The target is a DUF3889 domain-containing protein from Bacillales.

Target sequence: MKKAIVILSTVFFLVFSSQAHAEQSDYKKFGRIATAVIKEDYPGQPVKDYQYQGRQKLAENKVSDAFEFTVQENNAEKKVVVIVVHDLDNEKVLNISVKE

Starting minibinder sequence: SRRRRITRRQRRRVLRKARRRLSRAEARNFRRNLNDYYELDEGADDEADDDEDLDAADAPAGDLTEEVLEVIFDLLFELEEELRRAA

Co-folded model of the target and the binder:
């Protein structure tokens, strides 16, 4: 009885911590996705600068995040904007567009 | 005219976190980017103590690695969450 109570309390603690961390990661995810697009489209090219251009509400539960990257391509700097559209409820990417 | 507004305290806090997690040159780049997208609330004081440390002459920022960009975006999204909770 006493050992079961201690084990149950420990599991409860871990579950609480896990749930809190999962909710805090959605913003970081979409920046990572935008970075991955640049890494795959411009492999081996240095990123020299960035500009987060903010979030726009497109519909009730749909937003876009715009990420501008400055990449070094050969001898020139190139600005590339990645726009990630996602659903606020399920946090799934709905659209990714790239503008050069 | 549509830039997001932040308080002096919020700006100071995120810049302090940037100085802890980024190199001096990377933090200077972050500050410039922050100032480009966010403006201080009206009536903000002319306070520059945290900014003065970043103004010191140093080597320019190198390339922004994937790990550095993840830190940068982590900081920006923490700030956005603070703005949402404070609103």
């Amino acid at each position: 009885m006493k050992k079961a109570i201690v084990i149950l309390s420990t599991v409860f603690f871990l579950v609480f911590s896990s749930q809190a961390h999962a909710e805090q990661s959605d913003y970081k995810k979409f920046g990572r996705i935008a970075t991955a697009v640049i890494k795959e489209d411009y492999p081996g090219q240095p990123v020299k600068d960035y500009q987060y251009q903010g979030r726009q509400k497109l519909a009730e539960n749909k937003v876009s995040d715009a990420f501008e990257f400055t990449v070094q391509e050969n001898n020139a700097e190139k600005k590339v904007v990645v726009i990630v559209v996602h659903d606020l409820d399920n946090e799934k990417v709905l659209n990714i567009s790239v503008k050069e | 005219s549509r830039r997001r507004r932040i308080t002096r305290r919020q700006r100071r806090r995120v810049l302090r976190k940037a100085r802890r997690r980024l190199s001096r040159a990377e933090a200077r780049n972050f500050r410039r980017n922050l100032n480009d997208y966010y403006e201080l609330d009206e009536g903000a004081d002319d306070e520059a103590d945290d900014d003065e440390d970043l103004d010191a002459a140093d080597a320019p920022a190198g390339d922004l690695t994937e790990e550095v960009l993840e830190v940068i975006f982590d900081l920006l999204f923490e700030l956005e969450e603070e703005l949402r909770r404070a609103a």

All structures and outcomes here are computed predictions and have not been tested by experiment.

## Design 1

With Glu66Leu + Phe77Asp in place, the binder is predicted to bind about as before. Leu66 still rests on target Thr35 but gives up the salt bridge to Lys39. Asp77 loses the ring's contacts with target Tyr52 and Phe67 and hydrogen-bonds to the backbone of Tyr27 and Lys28. Gains may offset losses, and the starting design remains the running best.

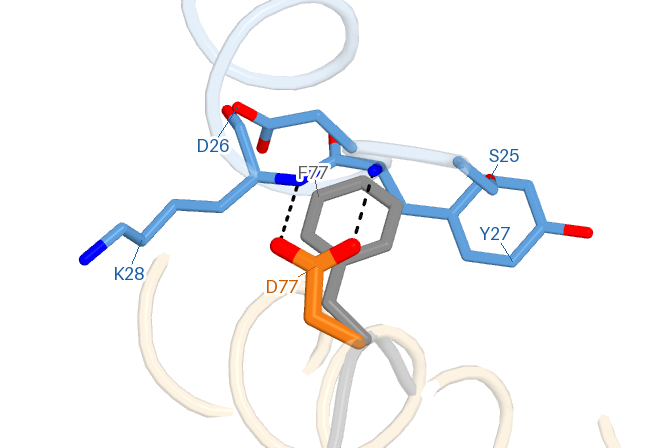
Phe77Asp, with the old side chain in gray, the new one in orange and target residues, including Tyr27 and Lys28, in blue. Here and below, any dashes link polar atoms that lie close in one sampled model; the discussion ignores those that don't recur across predictions.

## Design 2

The predicted outcome of Asn29Trp is a large loss of binding. Asn29, on binder helix 2, hydrogen-bonds to target Asp49. The variant cannot be placed reliably on the target, perhaps because the bulky indole does not fit this polar site. Asn29 stays.

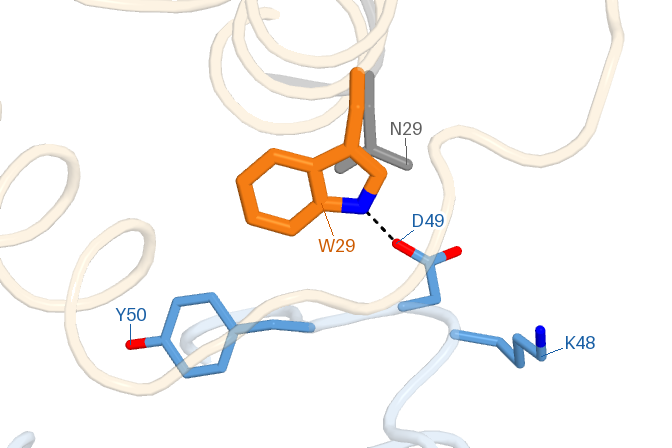
Asn29Trp beside target Lys48, Asp49 and Tyr50.

## Design 3

For Tyr37Leu, predicted binding is probably lower, and the change is dropped. The helix 2 tyrosine lies across target Tyr52, Gln53 and Gly54, whereas leucine reaches only Tyr52. A shorter, wholly nonpolar side chain may cover this partly polar stretch less well.

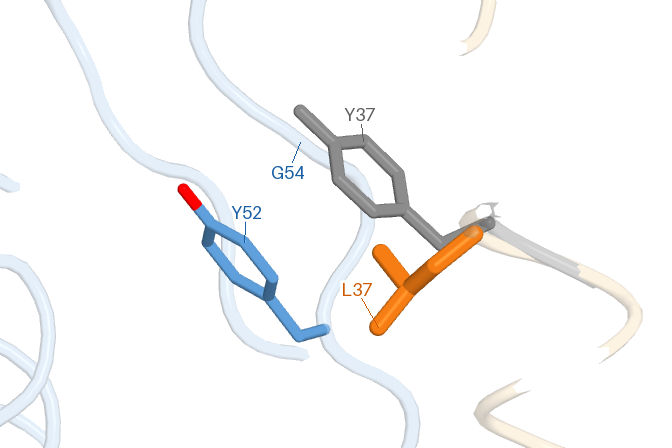
Tyr37Leu with target Tyr52 and Gly54.

## Design 4

Asp36Ser strengthens predicted binding and joins the running best. On helix 2, Asp36 only grazes target Gln51, while serine hydrogen-bonds to it. The binder shifts, so that its Asn29 and Arg32 bond to the backbone of target Tyr50, and Arg32 also to Gln51. A small, neutral hydroxyl plausibly lets the helix settle against this strand.

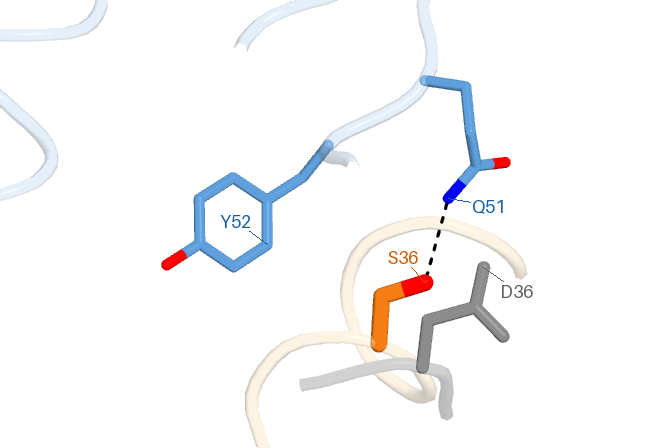
Asp36Ser next to target Gln51 and Tyr52.

## Design 5

Once Phe73Thr is introduced, the binder is expected to bind far more loosely. Phe73, on helix 4, sits against target Gly31, Arg32 and Tyr50. Threonine still touches Gly31 and hydrogen-bonds to Tyr50, but likely cannot fill the space that glycine leaves open for a ring. Phe73 is retained.

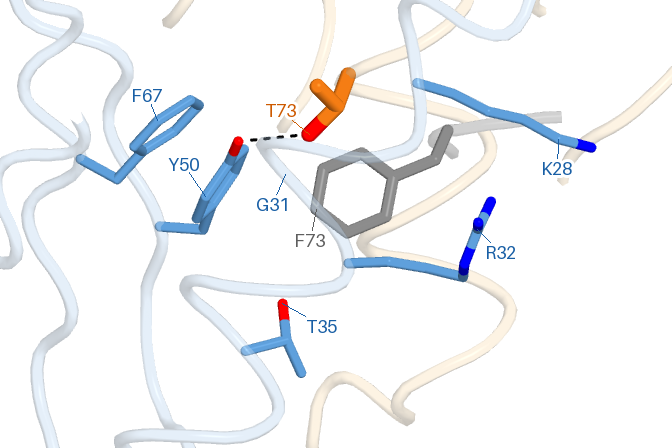
Phe73Thr among target Gly31, Arg32, Tyr50 and their neighbours.

## Design 6

The computed outcome of Leu76Phe is essentially no change in binding. Leu76, on helix 4, contacts target Tyr27, while phenylalanine finds no lasting partner, which suggests that this contact contributes little. The running best keeps leucine.

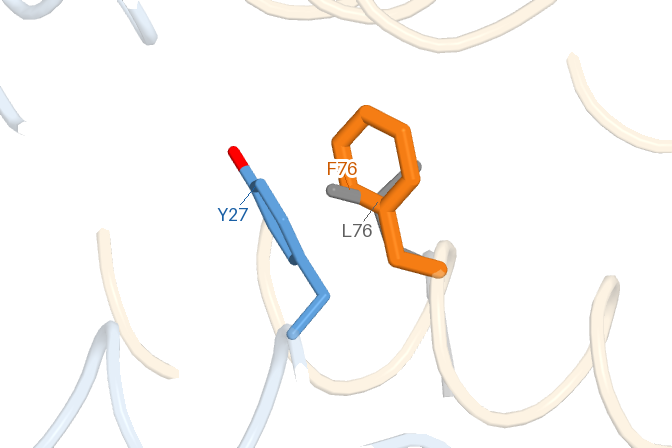
Leu76Phe shown with target Tyr27.

## Design 7

For Leu69Val, modelled binding is much lower, so Leu69 stays. This helix 4 leucine reaches the rings of target Tyr50 and Phe69, whereas valine meets Thr35 instead. Binder Asn29 and Arg32 also lose their bonds to the Tyr50 backbone. Valine appears too short for the aromatic patch, although it is also hydrophobic.

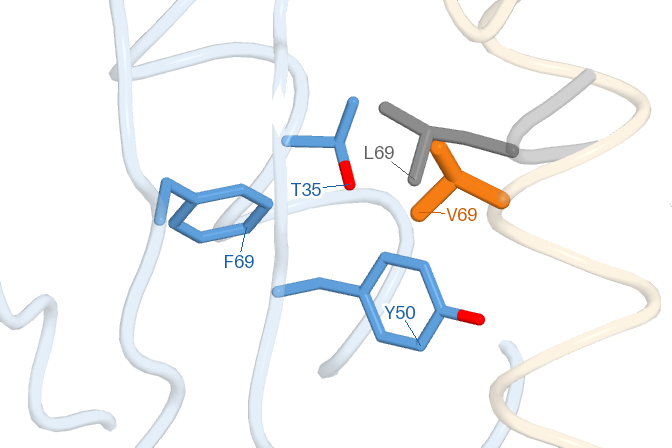
Leu69Val with target Thr35, Tyr50 and Phe69.

## Design 8

Leu69His greatly weakens predicted binding and is set aside. No reliable bound arrangement emerges, so new contacts cannot be assigned. A polar imidazole probably suits target Tyr50 and Phe69 poorly; taken with valine, it suggests that this position needs both reach and nonpolar character.

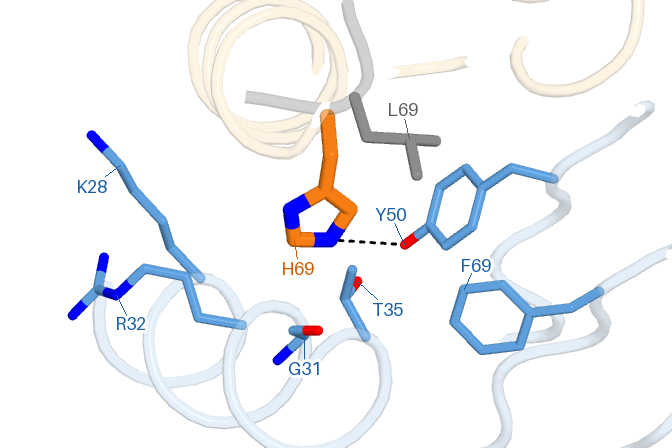
Leu69His near target Gly31, Thr35, Tyr50 and Phe69.

## Design 9

With Ser1Gln + Tyr37Gln, the binder is predicted to bind more tightly, and both changes are carried forward. Binder residue 1 has no persistent target contact in either form. Tyr37 lies against target Tyr27 and Tyr52, and Gln37 against Tyr52 and Gln53. A flexible amide may suit this surface better than leucine does, but neither change is tested alone, so neither can take the credit.

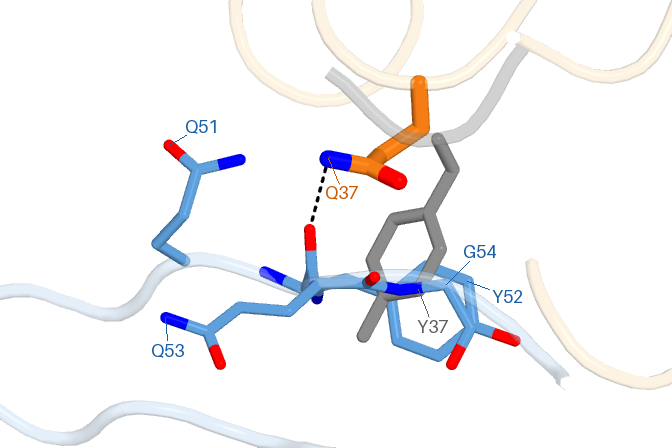
Tyr37Gln alongside target Gln51, Tyr52, Gln53 and Gly54.

## Design 10

The expected outcome of Asn33Met is a large loss of binding, and the change is discarded. Asn33, on helix 2, hydrogen-bonds to target Gln51 and to the backbone of Tyr50 and Tyr52. Methionine merely leans on Tyr50, and binder Ser36 loses its bond to Gln51. The strand seems to need an amide that can both donate and accept hydrogen bonds.

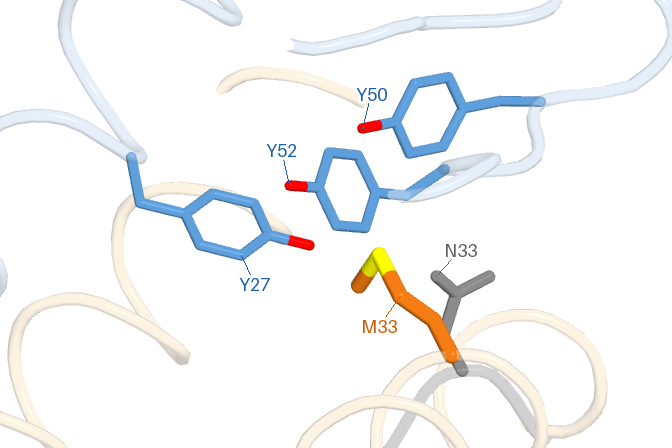
Asn33Met with target Tyr27, Tyr50 and Tyr52.

## Design 11

For Leu76Ser + Glu81Ile, predicted binding is steady, and neither change is kept. Binder position 76 moves from target Tyr52 to Tyr27, while position 81 loses its contact with Tyr27. These helix 4 contacts may be minor, or the changes may compensate for each other.

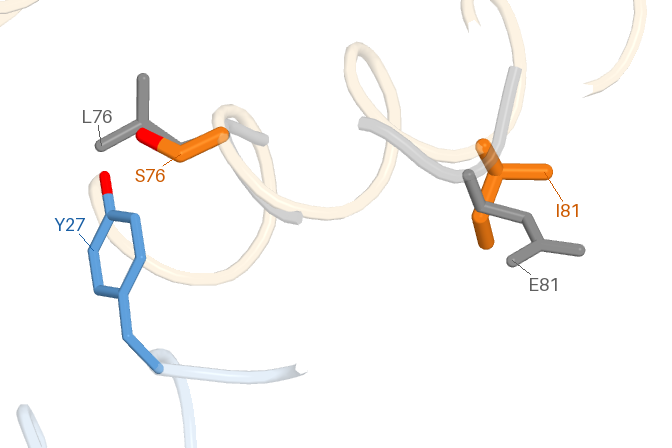
Leu76Ser + Glu81Ile with target Tyr27.

## Design 12

Ala27Phe + Phe73Leu sharply weakens computed binding, and the running best stands. Binder residue 27 makes no stable contact before or after. Phe73 here touches target Gly31, Phe67 and Phe69, of which leucine keeps only Gly31. Lost aromatic packing would agree with the Phe73Thr result, although an effect of Ala27Phe cannot be excluded.

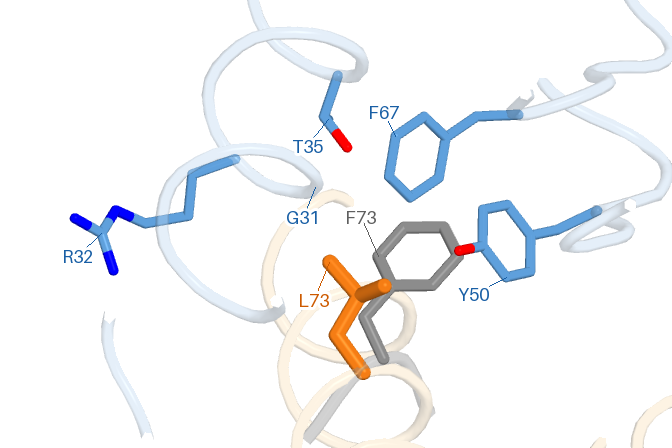
Phe73Leu near target Gly31, Tyr50 and Phe67.

## Design 13

Once Glu81Tyr is made, the binder is predicted to bind far more loosely. Glu81 rests on target Tyr27, whereas tyrosine lies against Ala20 and bonds to its backbone. Meanwhile binder Asn33 loses its bonds to target Gln51 and the Tyr52 backbone, a distant cost that may outweigh the new contact. Glu81 stays.

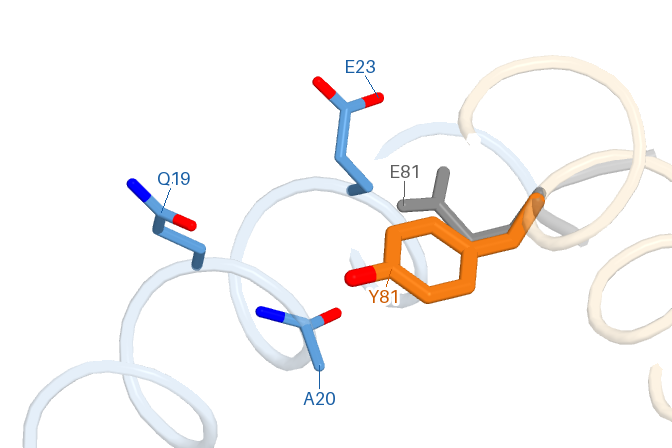
Glu81Tyr beside target Gln19, Ala20 and Glu23.

## Design 14

The modelled outcome of Asn33Val is a large drop in binding, so asparagine remains. Valine only brushes target Asp49 and Tyr50, and its side chain cannot replace the hydrogen bonds to the strand. Binder Asn29 and Ser36 also lose their bonds to target Asp49 and Gln51, respectively. As with methionine, removing the amide appears to loosen the surrounding network.

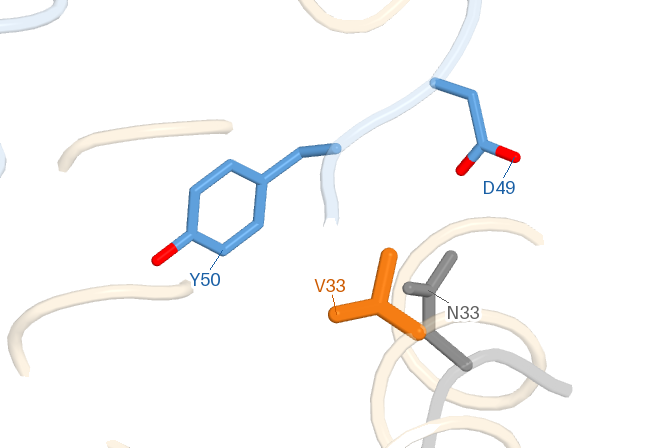
Asn33Val with target Asp49 and Tyr50.

## Design 15

For Asp63Tyr, predicted binding is much lower, and the change is not kept. Asp63, in a binder loop, touches target Pro46 and forms a salt bridge with Lys48. Tyrosine contacts both but has no charge to pair with the lysine. That loss probably contributes, along with binder Asn33 losing its bonds to target Gln51 and the Tyr52 backbone.

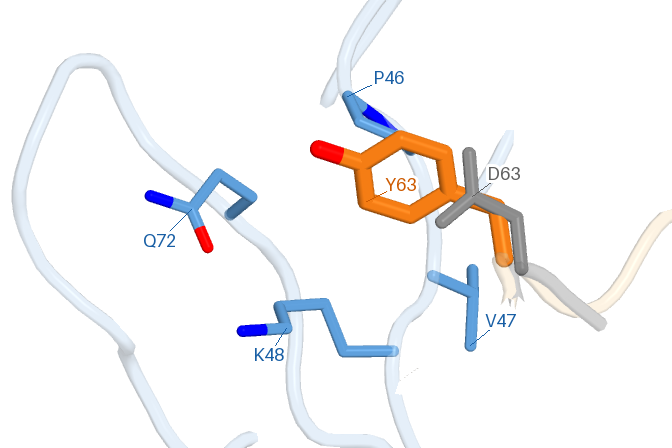
Asp63Tyr next to target Pro46, Val47 and Lys48.

## Design 16

Leu76Met strengthens predicted binding and enters the running best. Leu76 lies on target Tyr52, while methionine only skims Tyr27. Nearby, binder Glu80 gains contact with target Ser25, and binder Asp74 loses its packing against Lys28. These contacts do not clearly explain the gain.

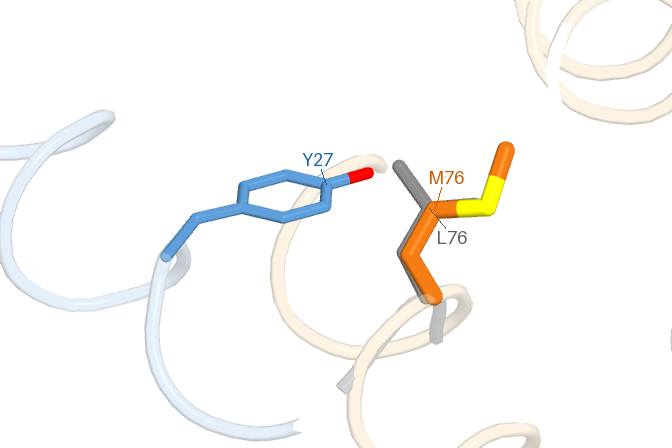
Leu76Met shown with target Tyr27.

## Design 17

With Phe73Thr added to the Met76 background, the binder is expected to bind more loosely. The ring's packing on target Gly31, Arg32 and Tyr50 gives way to contacts with Tyr27 and Tyr52 and a hydrogen bond to Tyr50. In the shifted pose, binder Asn29 and Arg32 lose their bonds to the Tyr50 backbone. Threonine again seems a poor substitute for the ring, and Phe73 stays.

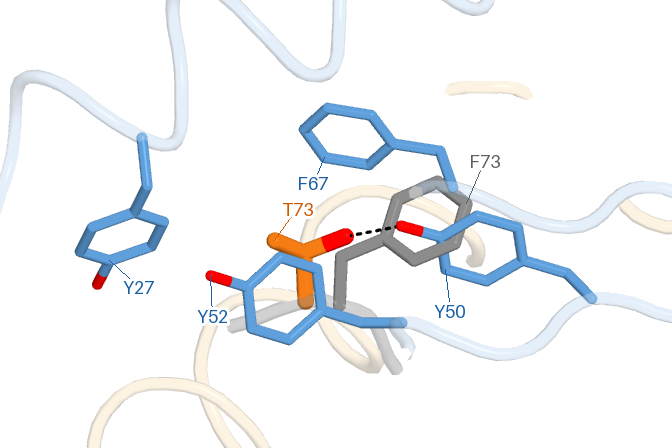
Phe73Thr among target Tyr27, Tyr50, Tyr52 and Phe67.

## Overall best design

The best of the series is design 16, which carries Ser1Gln + Asp36Ser + Tyr37Gln + Leu76Met. It is predicted to bind far better than the start, and its interface is modelled with confidence.

Final sequence: QRRRRITRRQRRRVLRKARRRLSRAEARNFRRNLNSQYELDEGADDEADDDEDLDAADAPAGDLTEEVLEVIFDLMFELEEELRRAA

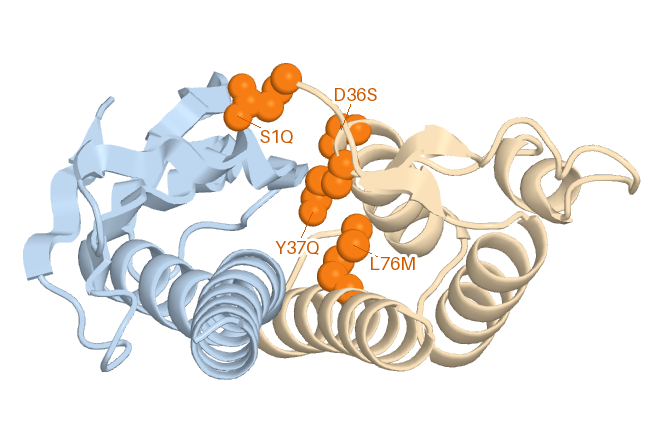
The final complex, with the target in pale blue, the binder in pale orange and side chains that differ from the start as orange spheres.

## What the target wants from a binder

The predictions favor polar side chains on binder helix 2, facing the target strand from Asp49 to Tyr52. Asn29, Arg32, Asn33 and Ser36 supply the hydrogen bonds, with serine preferred to aspartate at 36. Glutamine is accommodated at 37, where leucine is probably unfavorable.

On helix 4, they favor large nonpolar side chains: Leu69 against target Tyr50 and Phe69, and the Phe73 ring over target Gly31. Binder position 76 tolerates variety, with methionine doing best. In the binder loop, an acidic Asp63 is favored opposite target Lys48, while Leu64, which is never varied, lies along target Val47 to Tyr50.

The predictions disfavor tryptophan at binder position 29, nonpolar residues at 33, shorter or polar residues at 69, loss of the ring at 73, and tyrosine at 63 or 81. Several of these changes add a local contact while hydrogen bonds between helix 2 and the strand disappear, so each change is best judged across the whole interface.